Nanobody mutations at a helix and strand of KhpA

A lone cysteine sits on the first helix of KhpA, a bacterial RNA-binding protein, amid a site rich in acidic side chains. Here a nanobody directed at that site is mutated stepwise, and each variant is compared with the parent, the best design so far. All structures and binding effects are computed, and only experiments could confirm them.

Target sequence: MEELVCYIVSKLVDNPDAVEVIETREEDRVHIQVYIAPEDMGKVIGRQGKIARSIRSIIKAVGTKEQVMVSVDFDERER

Starting nanobody, numbered sequentially along the chain: QVQLVESGGGSVQAGGSLRLSCAASGNISSIKSMGWFRQGPGKEREGVASILPAFGLTYYTDSVKGRFTISQDNAKNTIYLQMNSLKPEDTAMYFCAGYTNNLLGIGKQDKYQYWGRGTQVTVSS

Folding the sequences together gives this model.
Amino acid sequence: MEELVCYIVSKLVDNPDAVEVIETREEDRVHIQVYIAPEDMGKVIGRQGKIARSIRSIIKAVGTKEQVMVSVDFDERER
Amino acid sequence: QVQLVESGGGSVQAGGSLRLSCAASGNISSIKSMGWFRQGPGKEREGVASILPAFGLTYYTDSVKGRFTISQDNAKNTIYLQMNSLKPEDTAMYFCAGYTNNLLGIGKQDKYQYWGRGTQVTVSS
Repeated sequence: MEELVCYIVSKLVDNPDAVEVIETREEDRVHIQVYIAPEDMGKVIGRQGKIARSIRSIIKAVGTKEQVMVSVDFDERER
Repeated sequence: QVQLVESGGGSVQAGGSLRLSCAASGNISSIKSMGWFRQGPGKEREGVASILPAFGLTYYTDSVKGRFTISQDNAKNTIYLQMNSLKPEDTAMYFCAGYTNNLLGIGKQDKYQYWGRGTQVTVSS
């Protein structure tokens, strides 16, 4: 799951060096936290949130196949 | 706890090659980012190259692109730095570093939680 998140985000942003992807697991739950430079946030969220929603849908489908509940959050972080 | 041990340093003439190794042991499954840093005489430590071992994604600082190659052997829990076309300015103590999350670049040294003791590389003209 996190590999796909790393790959997709790396193709969307101008500042990949500011990106960090953190996975945490609790039983049947997986949380993926993505930190992004403020100037790249719009590139990842997309107009009306469409890109972020598509990313979450893809990762949810992978989580369903692996029988885990998954969430993905995107936050800004200065370098 | 994770231990990192570098090897392969030494002295070479300018234009020569060296291959550094960094063997990881301990709770190595927790390490998601690994990298090489270096510190030359009187200089601050700087990033050289990094890798996400699970994904094979690699990153390089501009001064080494085309000359250095980071690679991995996951069966041996080891990363390598192949250094070709060495220059006197590459003279430094080279350190292996590890971090528990995915960095999509070399990142800053203060992100890295585990460090080796370093291996010296000296390039003479």

In the starting model, the binder's CDR3 pairs with a target strand through backbone hydrogen bonds, N102 to target V21 and L104 to target V19. Both binder residues also touch the cysteine, C6. Binder Y99, N101, L103 and K111 surround target E20, while K32 in CDR1 and F55 in CDR2 meet the target helix.

In step 1, the N101H variant is predicted to be a weaker binder than the parent. This CDR3 asparagine hydrogen-bonds to target E20 and lies against E20 and I22, whereas histidine keeps only the I22 contact. The uncompensated loss of a polar contact probably explains the decline.

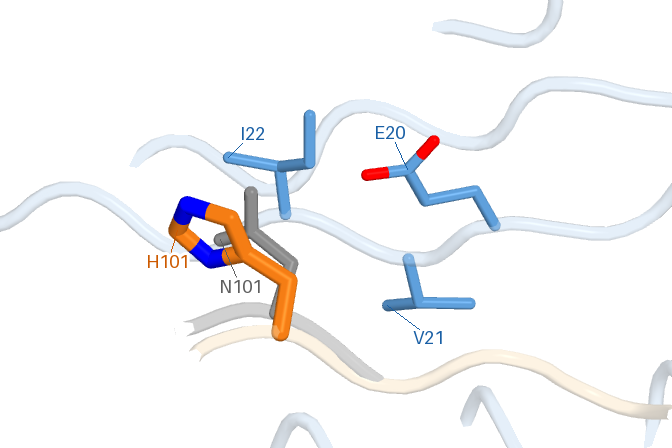
N101H beside target E20, V21 and I22, with the old side chain gray, the new one orange and target residues blue. Dashes in these pictures mark polar contacts in a single prediction; the text follows the consensus of the predictions, so the two can differ.

With N102S in place in step 2, the modelled binder engages the target about as well as the parent, which is retained. Serine preserves the backbone pairing with target V21 and the contact with C6. It gives up asparagine's other contacts with V21 but interacts more closely with target E2, apparently an even exchange.

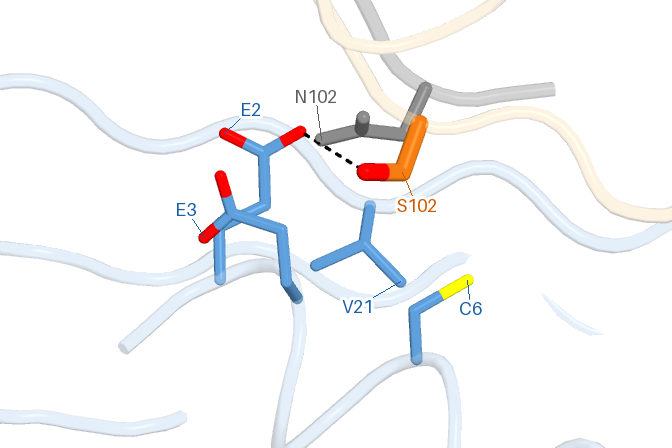
N102S with target E2, E3, C6 and V21.

Step 3 evaluates I106E in CDR3, and the predicted effect on binding is strongly unfavorable. Isoleucine only grazes target D17, and the glutamate variant cannot be placed reliably on the target. Repulsion between the neighboring carboxylates is a plausible cause.

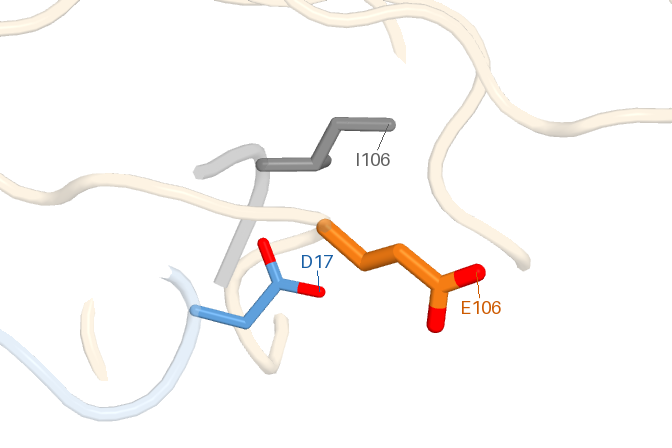
I106E near target D17, with the variant superimposed on the parent's pose.

The L104F variant of step 4 is expected to bind far more weakly than the parent. Leucine rests against target C6, S10 and V19, between helix and strand, while its backbone pairs with V19. Phenylalanine yields no dependable binding pose, suggesting that a rigid aromatic ring fits this space poorly.

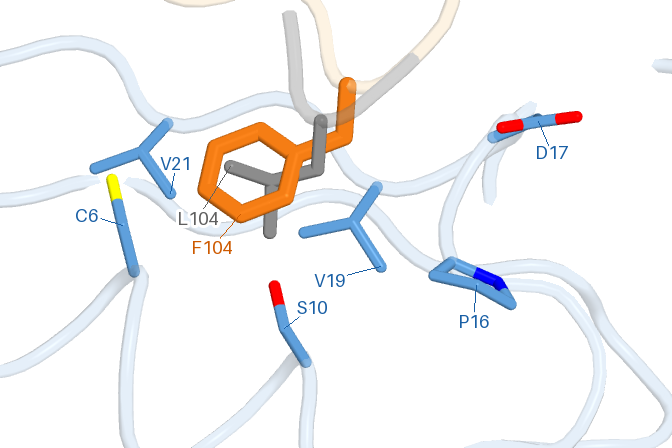
L104F among target C6, S10, P16, D17, V19 and V21.

With G56D, N101H, N102S and K108Q combined in step 5, the target is predicted to be engaged better than by the parent. H101 now hydrogen-bonds to target E2 instead of E20, and S102 also bonds to E2. In CDR3, K108 had only brushed target R79, whereas Q108 hydrogen-bonds to target R77 and the D17 backbone. Position 56 in CDR2 has no stable contact in either form. Binder K32 and A54 gain contact with target E3, and L52 reaches target C6 as F55 and L104 leave it.

Neither N101H nor N102S helped alone. Replacing a positive charge near target arginines with a neutral amide may contribute, but no single mutation can be credited. All four are carried forward.

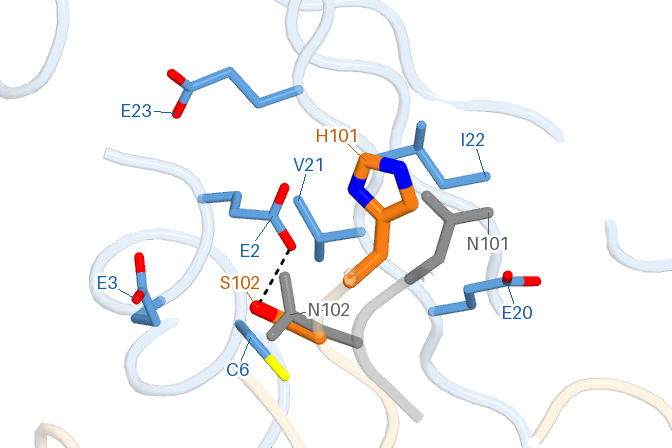
N102S and N101H with target E2, E3, C6 and E20 through E23.

Step 6 tests I31L in CDR1 with P53L in CDR2, and the computed effect is neutral. Neither position touches the target consistently before or after mutation, which fits the lack of change. The parent is kept.

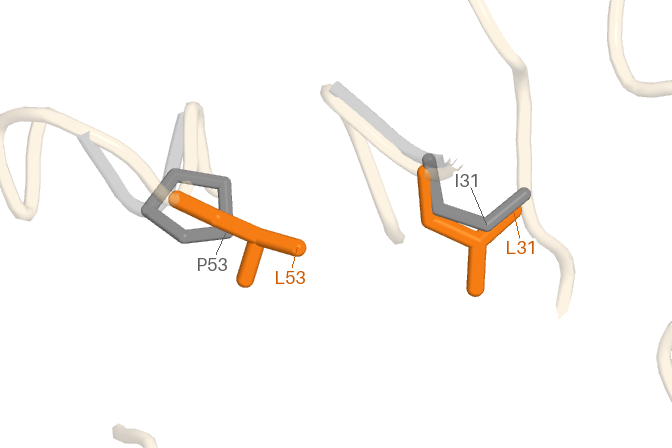
I31L and P53L, with no target residue close enough to draw.

In step 7, the variant carrying Y99W and L103I is a weaker predicted binder than the parent. Tryptophan lies against target E20 and I22 but loses tyrosine's hydrogen bond to E20. Isoleucine gives up leucine's contact with E20 and only skims target V19. Either CDR3 mutation could be responsible, since both reduce contact with the same glutamate.

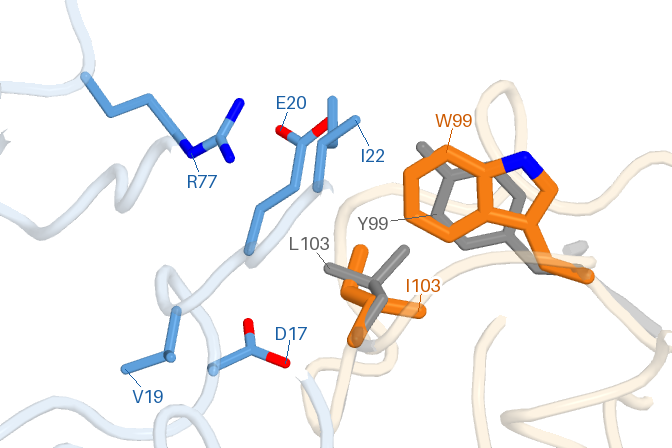
Y99W and L103I with target D17, V19, E20, I22 and R77.

With L103Y in place in step 8, modelled engagement of the target improves on the parent. Leucine lay against target E20, whereas tyrosine reaches target D17 and hydrogen-bonds to its side chain and backbone, which a hydrocarbon side chain cannot do. Neighboring L104 gains contact with target C6, S10 and P16. These gains appear to outweigh lost packing elsewhere, including that of Q108 against target R77. This variant becomes the parent.

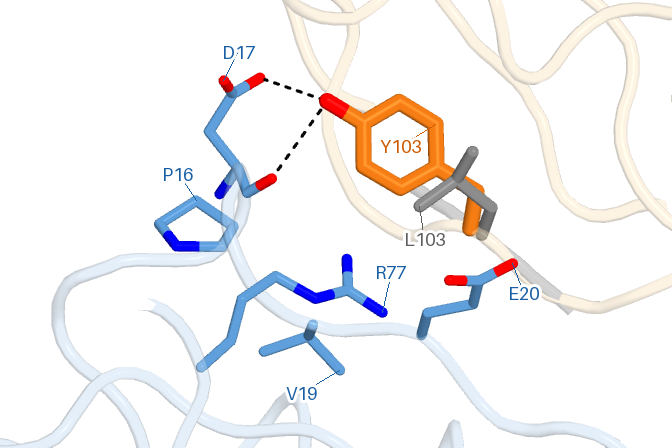
L103Y with target P16, D17, V19, E20 and R77.

Step 9 pairs I28V with I106V, and the prediction is unfavorable. Position 28 in CDR1 makes no lasting contact, and V106 retains the backbone hydrogen bond that I106 now makes to target D17. The losses lie nearby, as Y103 gives up its bond to the D17 side chain and L104 leaves target C6 and S10.

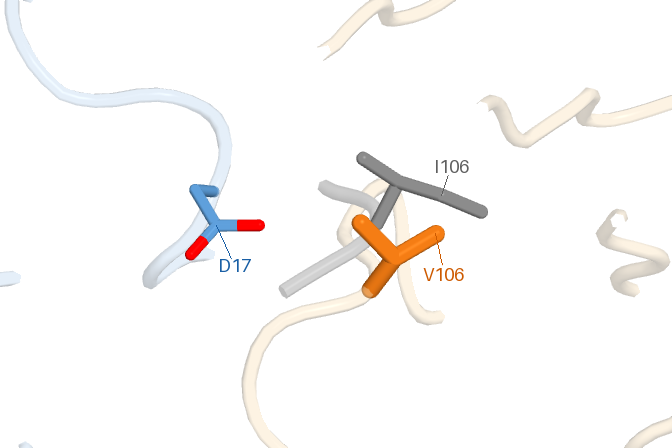
I106V beside target D17.

In step 10, the variant with I106V alone is also predicted to bind more weakly than the parent. The backbone bond to target D17 survives, but the same losses recur at binder Y103 and L104, so they do not require I28V. Isoleucine's extra carbon may help support the shape of CDR3.

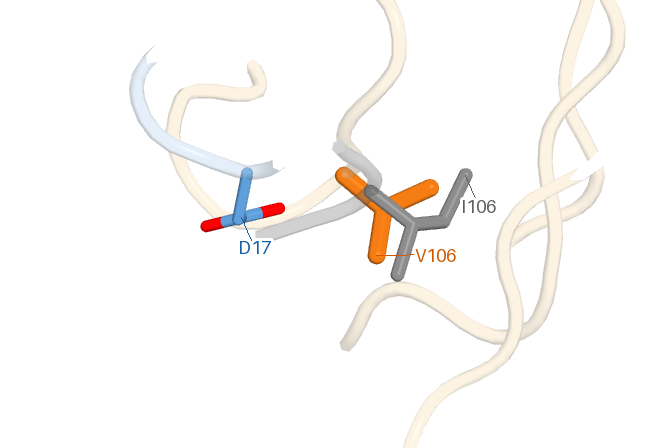
The single mutation I106V with target D17.

With A54S, Y59S, H101N and K111S in place in step 11, computed engagement is far worse than the parent's. In the parent, CDR2 residues A54 and Y59 touch target E3 and P16 respectively, H101 bonds to target E2, and K111 forms a salt bridge with target E20. The variant has no trustworthy pose. Removing a complementary charge and an aromatic surface could both be costly, but the four effects cannot be separated.

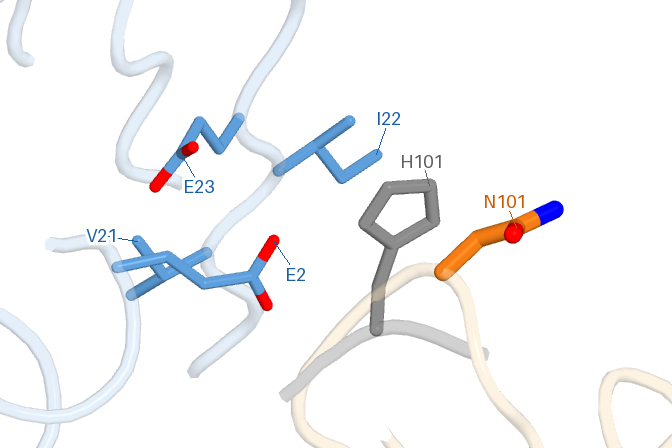
H101N near target E2, V21, I22 and E23, with the variant superimposed on the parent's pose.

Step 12 evaluates Y112F, and the predicted effect is neutral. Neither ring at this CDR3 position makes persistent contact with the target, so the hydroxyl seems to matter little. The mutation is not adopted.

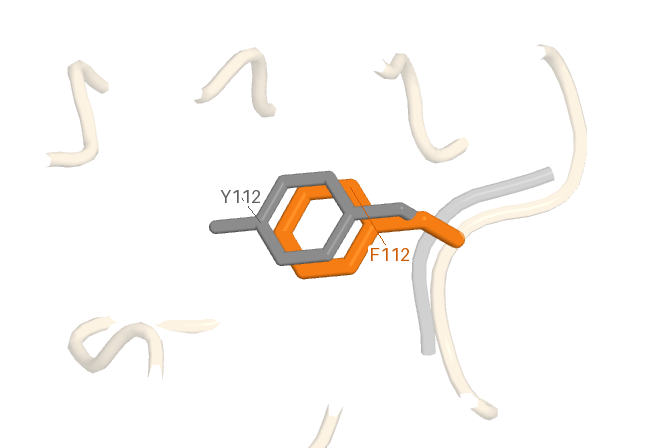
Y112F, with no target residue near enough to show.

The step 13 variant, with S33T and I106V, is expected to be a weaker binder than the parent. Position 33 in CDR1 has no stable target contact as either residue. Binder Y103 again loses its bond to the target D17 side chain, and L104 its contact with target C6 and S10. This matches I106V alone, which is therefore the likely cause.

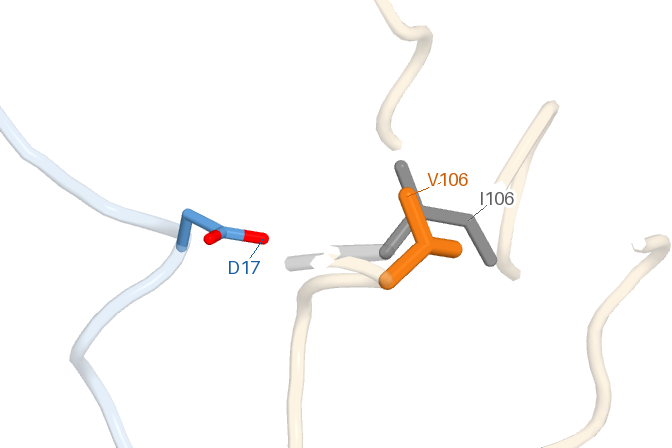
I106V and the nearby target residue D17.

With S33T and the reversion Y103L in step 14, the target is predicted to be engaged better than by the parent. L103 returns to target E20, giving up tyrosine's bonds to D17. Binder Q108 now lies against target D17 and bonds to the V19 backbone, while T33 still makes no regular contact. Both mutations are carried forward.

The new parent differs from the step 5 design only by S33T, which points to an indirect benefit from threonine when leucine occupies position 103. The contacts do not reveal how it arises.

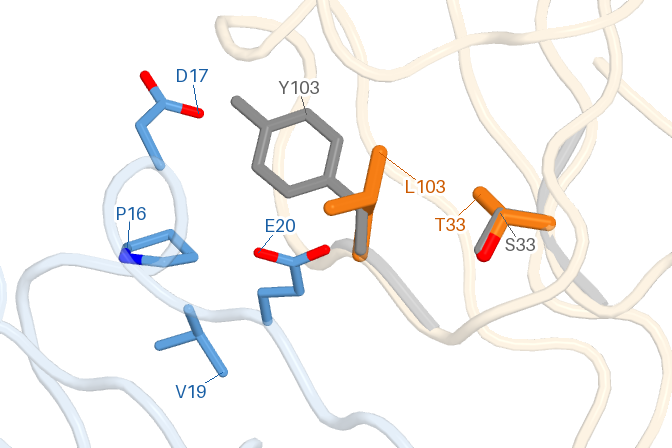
Y103L and S33T with target P16, D17, V19 and E20.

Step 15 combines L52T, A54N, S102L and G107W, and the computed effect is strongly unfavorable. In CDR2, T52 loses a marginal contact with target C6, and N54 adds a hydrogen bond to target E3. In CDR3, W107 lies against and bonds to target D17, replacing glycine's backbone bond. L102 touches more of the target than serine did but makes no hydrogen bond to target E2, which also loses its bond from H101 and its packing with K32. Covering this carboxylate while removing its polar partners may be the main cost, although no mutation is isolated.

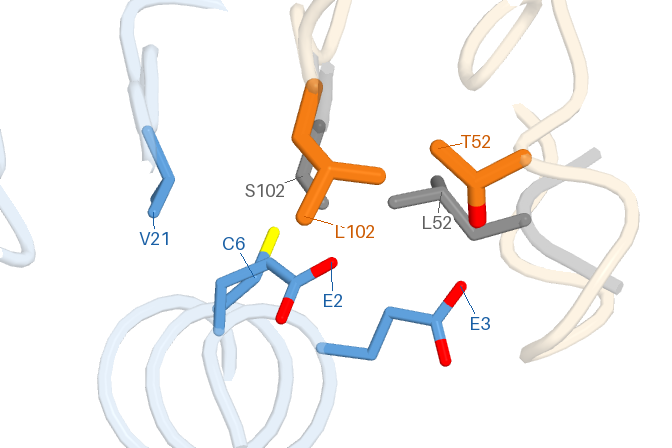
S102L and L52T with target E2, E3, C6 and V21.

In step 16, the variant with L103Y and G107H is a weaker predicted binder than the parent. This time tyrosine stays against target E20, without the D17 bonds seen in step 8. H107 loses glycine's backbone bond to target D17, I106 loses its own, and L104 withdraws from target S10 and V19. A side chain at 107 may distort the loop, though the benefit of tyrosine could also depend on its background.

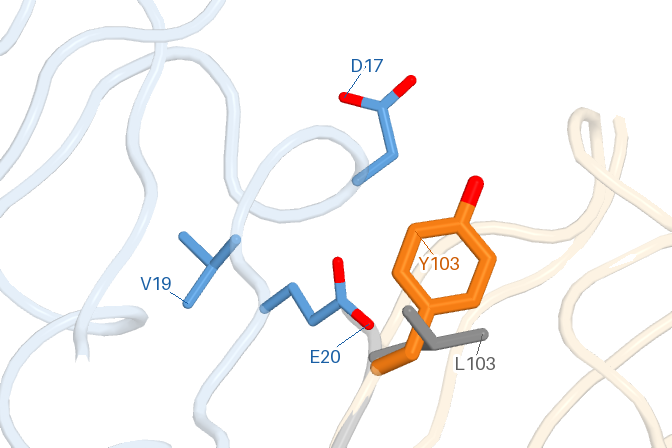
L103Y with target D17, V19 and E20.

With G105I in place in step 17, modelled engagement falls far below the parent's. This CDR3 glycine only brushes target P16 and D17, whereas isoleucine contacts target D17, A18 and R77 and pairs with the D17 backbone. However, I106 loses its bond to D17, L104 its contact with target S10, and Y99 its packing against target E20. The added bulk seems to displace more useful interactions.

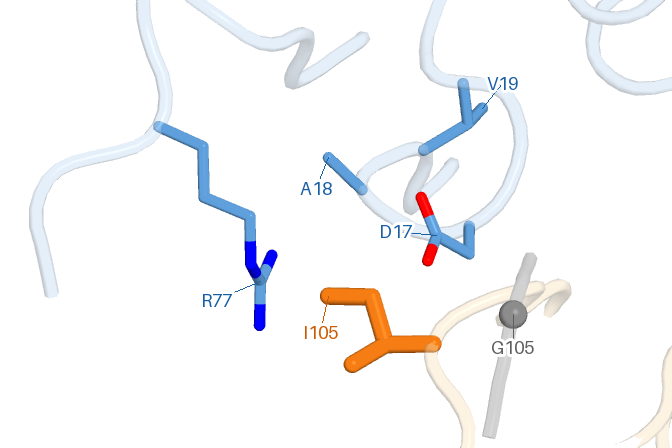
G105I with target D17, A18, V19 and R77, with the parent superimposed on the variant's pose.

Step 18 tests F55I, H101I, L104M and K111Y, and the prediction is strongly unfavorable. In the parent, F55 covers target E3, L4 and Y7, and L104 sits among target C6, S10, P16 and V19. H101 and K111 supply polar partners for target E2 and E20. The variant cannot be positioned with confidence, perhaps because it reshapes the hydrophobic contacts while removing a hydrogen bond and a salt bridge.

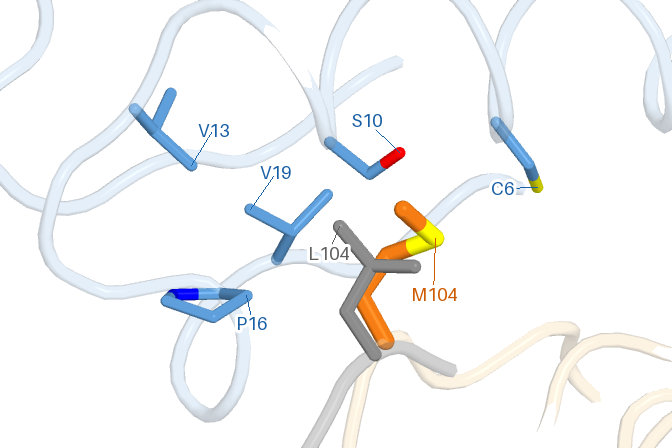
L104M among target C6, S10, V13, P16 and V19.

In step 19, the variant with K32F and S102I is predicted to bind far more weakly than the parent. Phenylalanine still touches target E2 and E3 but cannot form lysine's salt bridge to E2. Isoleucine keeps the backbone pairing with target V21 but loses serine's bonds to E2, and H101 loses its E2 bond too. As in step 15, nonpolar contact appears to be a poor substitute around this glutamate.

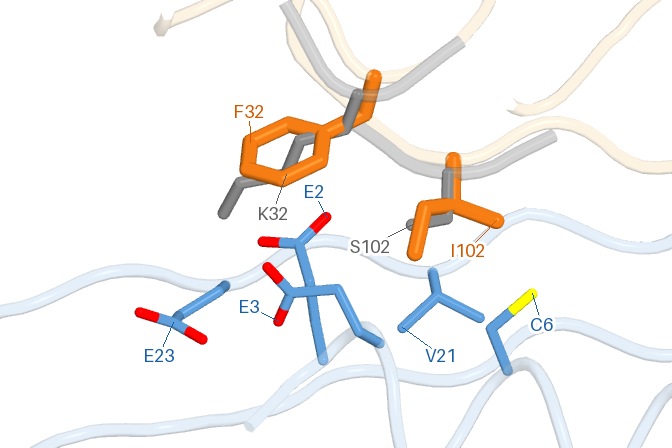
S102I and K32F with target E2, E3, C6, V21 and E23.

The best design overall is that of step 14, which carries S33T, G56D, N101H, N102S and K108Q. It is predicted to bind far better than the starting nanobody, and its interface is modelled with confidence.

Final sequence: QVQLVESGGGSVQAGGSLRLSCAASGNISSIKTMGWFRQGPGKEREGVASILPAFDLTYYTDSVKGRFTISQDNAKNTIYLQMNSLKPEDTAMYFCAGYTHSLLGIGQQDKYQYWGRGTQVTVSS

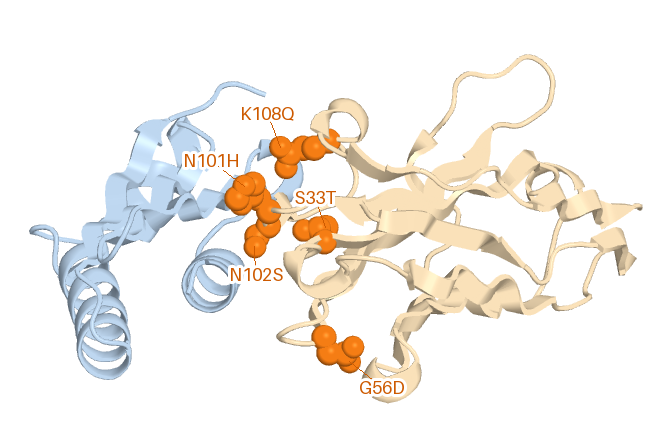
The whole final complex, with the target pale blue, the binder pale orange and side chains that differ from the start as orange spheres.

The predictions favor a binder whose CDR3 backbone pairs with target V19 and V21, with leucine at 104 fitted between strand and helix. They also favor polar partners for the target's acids. Target E2 is served by a positive K32 and hydrogen bonds from H101 and a small polar residue at 102, and target E20 by Y99 and a positive K111. Target D17 meets the neutral Q108 and the backbone of I106 and G107. Binder F55 covers the helix, position 103 accepts leucine or tyrosine depending on context, and T33 appears to help indirectly.

The predictions disfavor phenylalanine at binder position 104, isoleucine in place of G105, and valine or glutamate at 106. On the less direct evidence of combined mutations, they also argue against bulk at 107, hydrophobic residues at 102 and removal of either salt-bridging lysine. Extra contact is not expected to help when it costs the hydrogen bonds to target E2 or D17.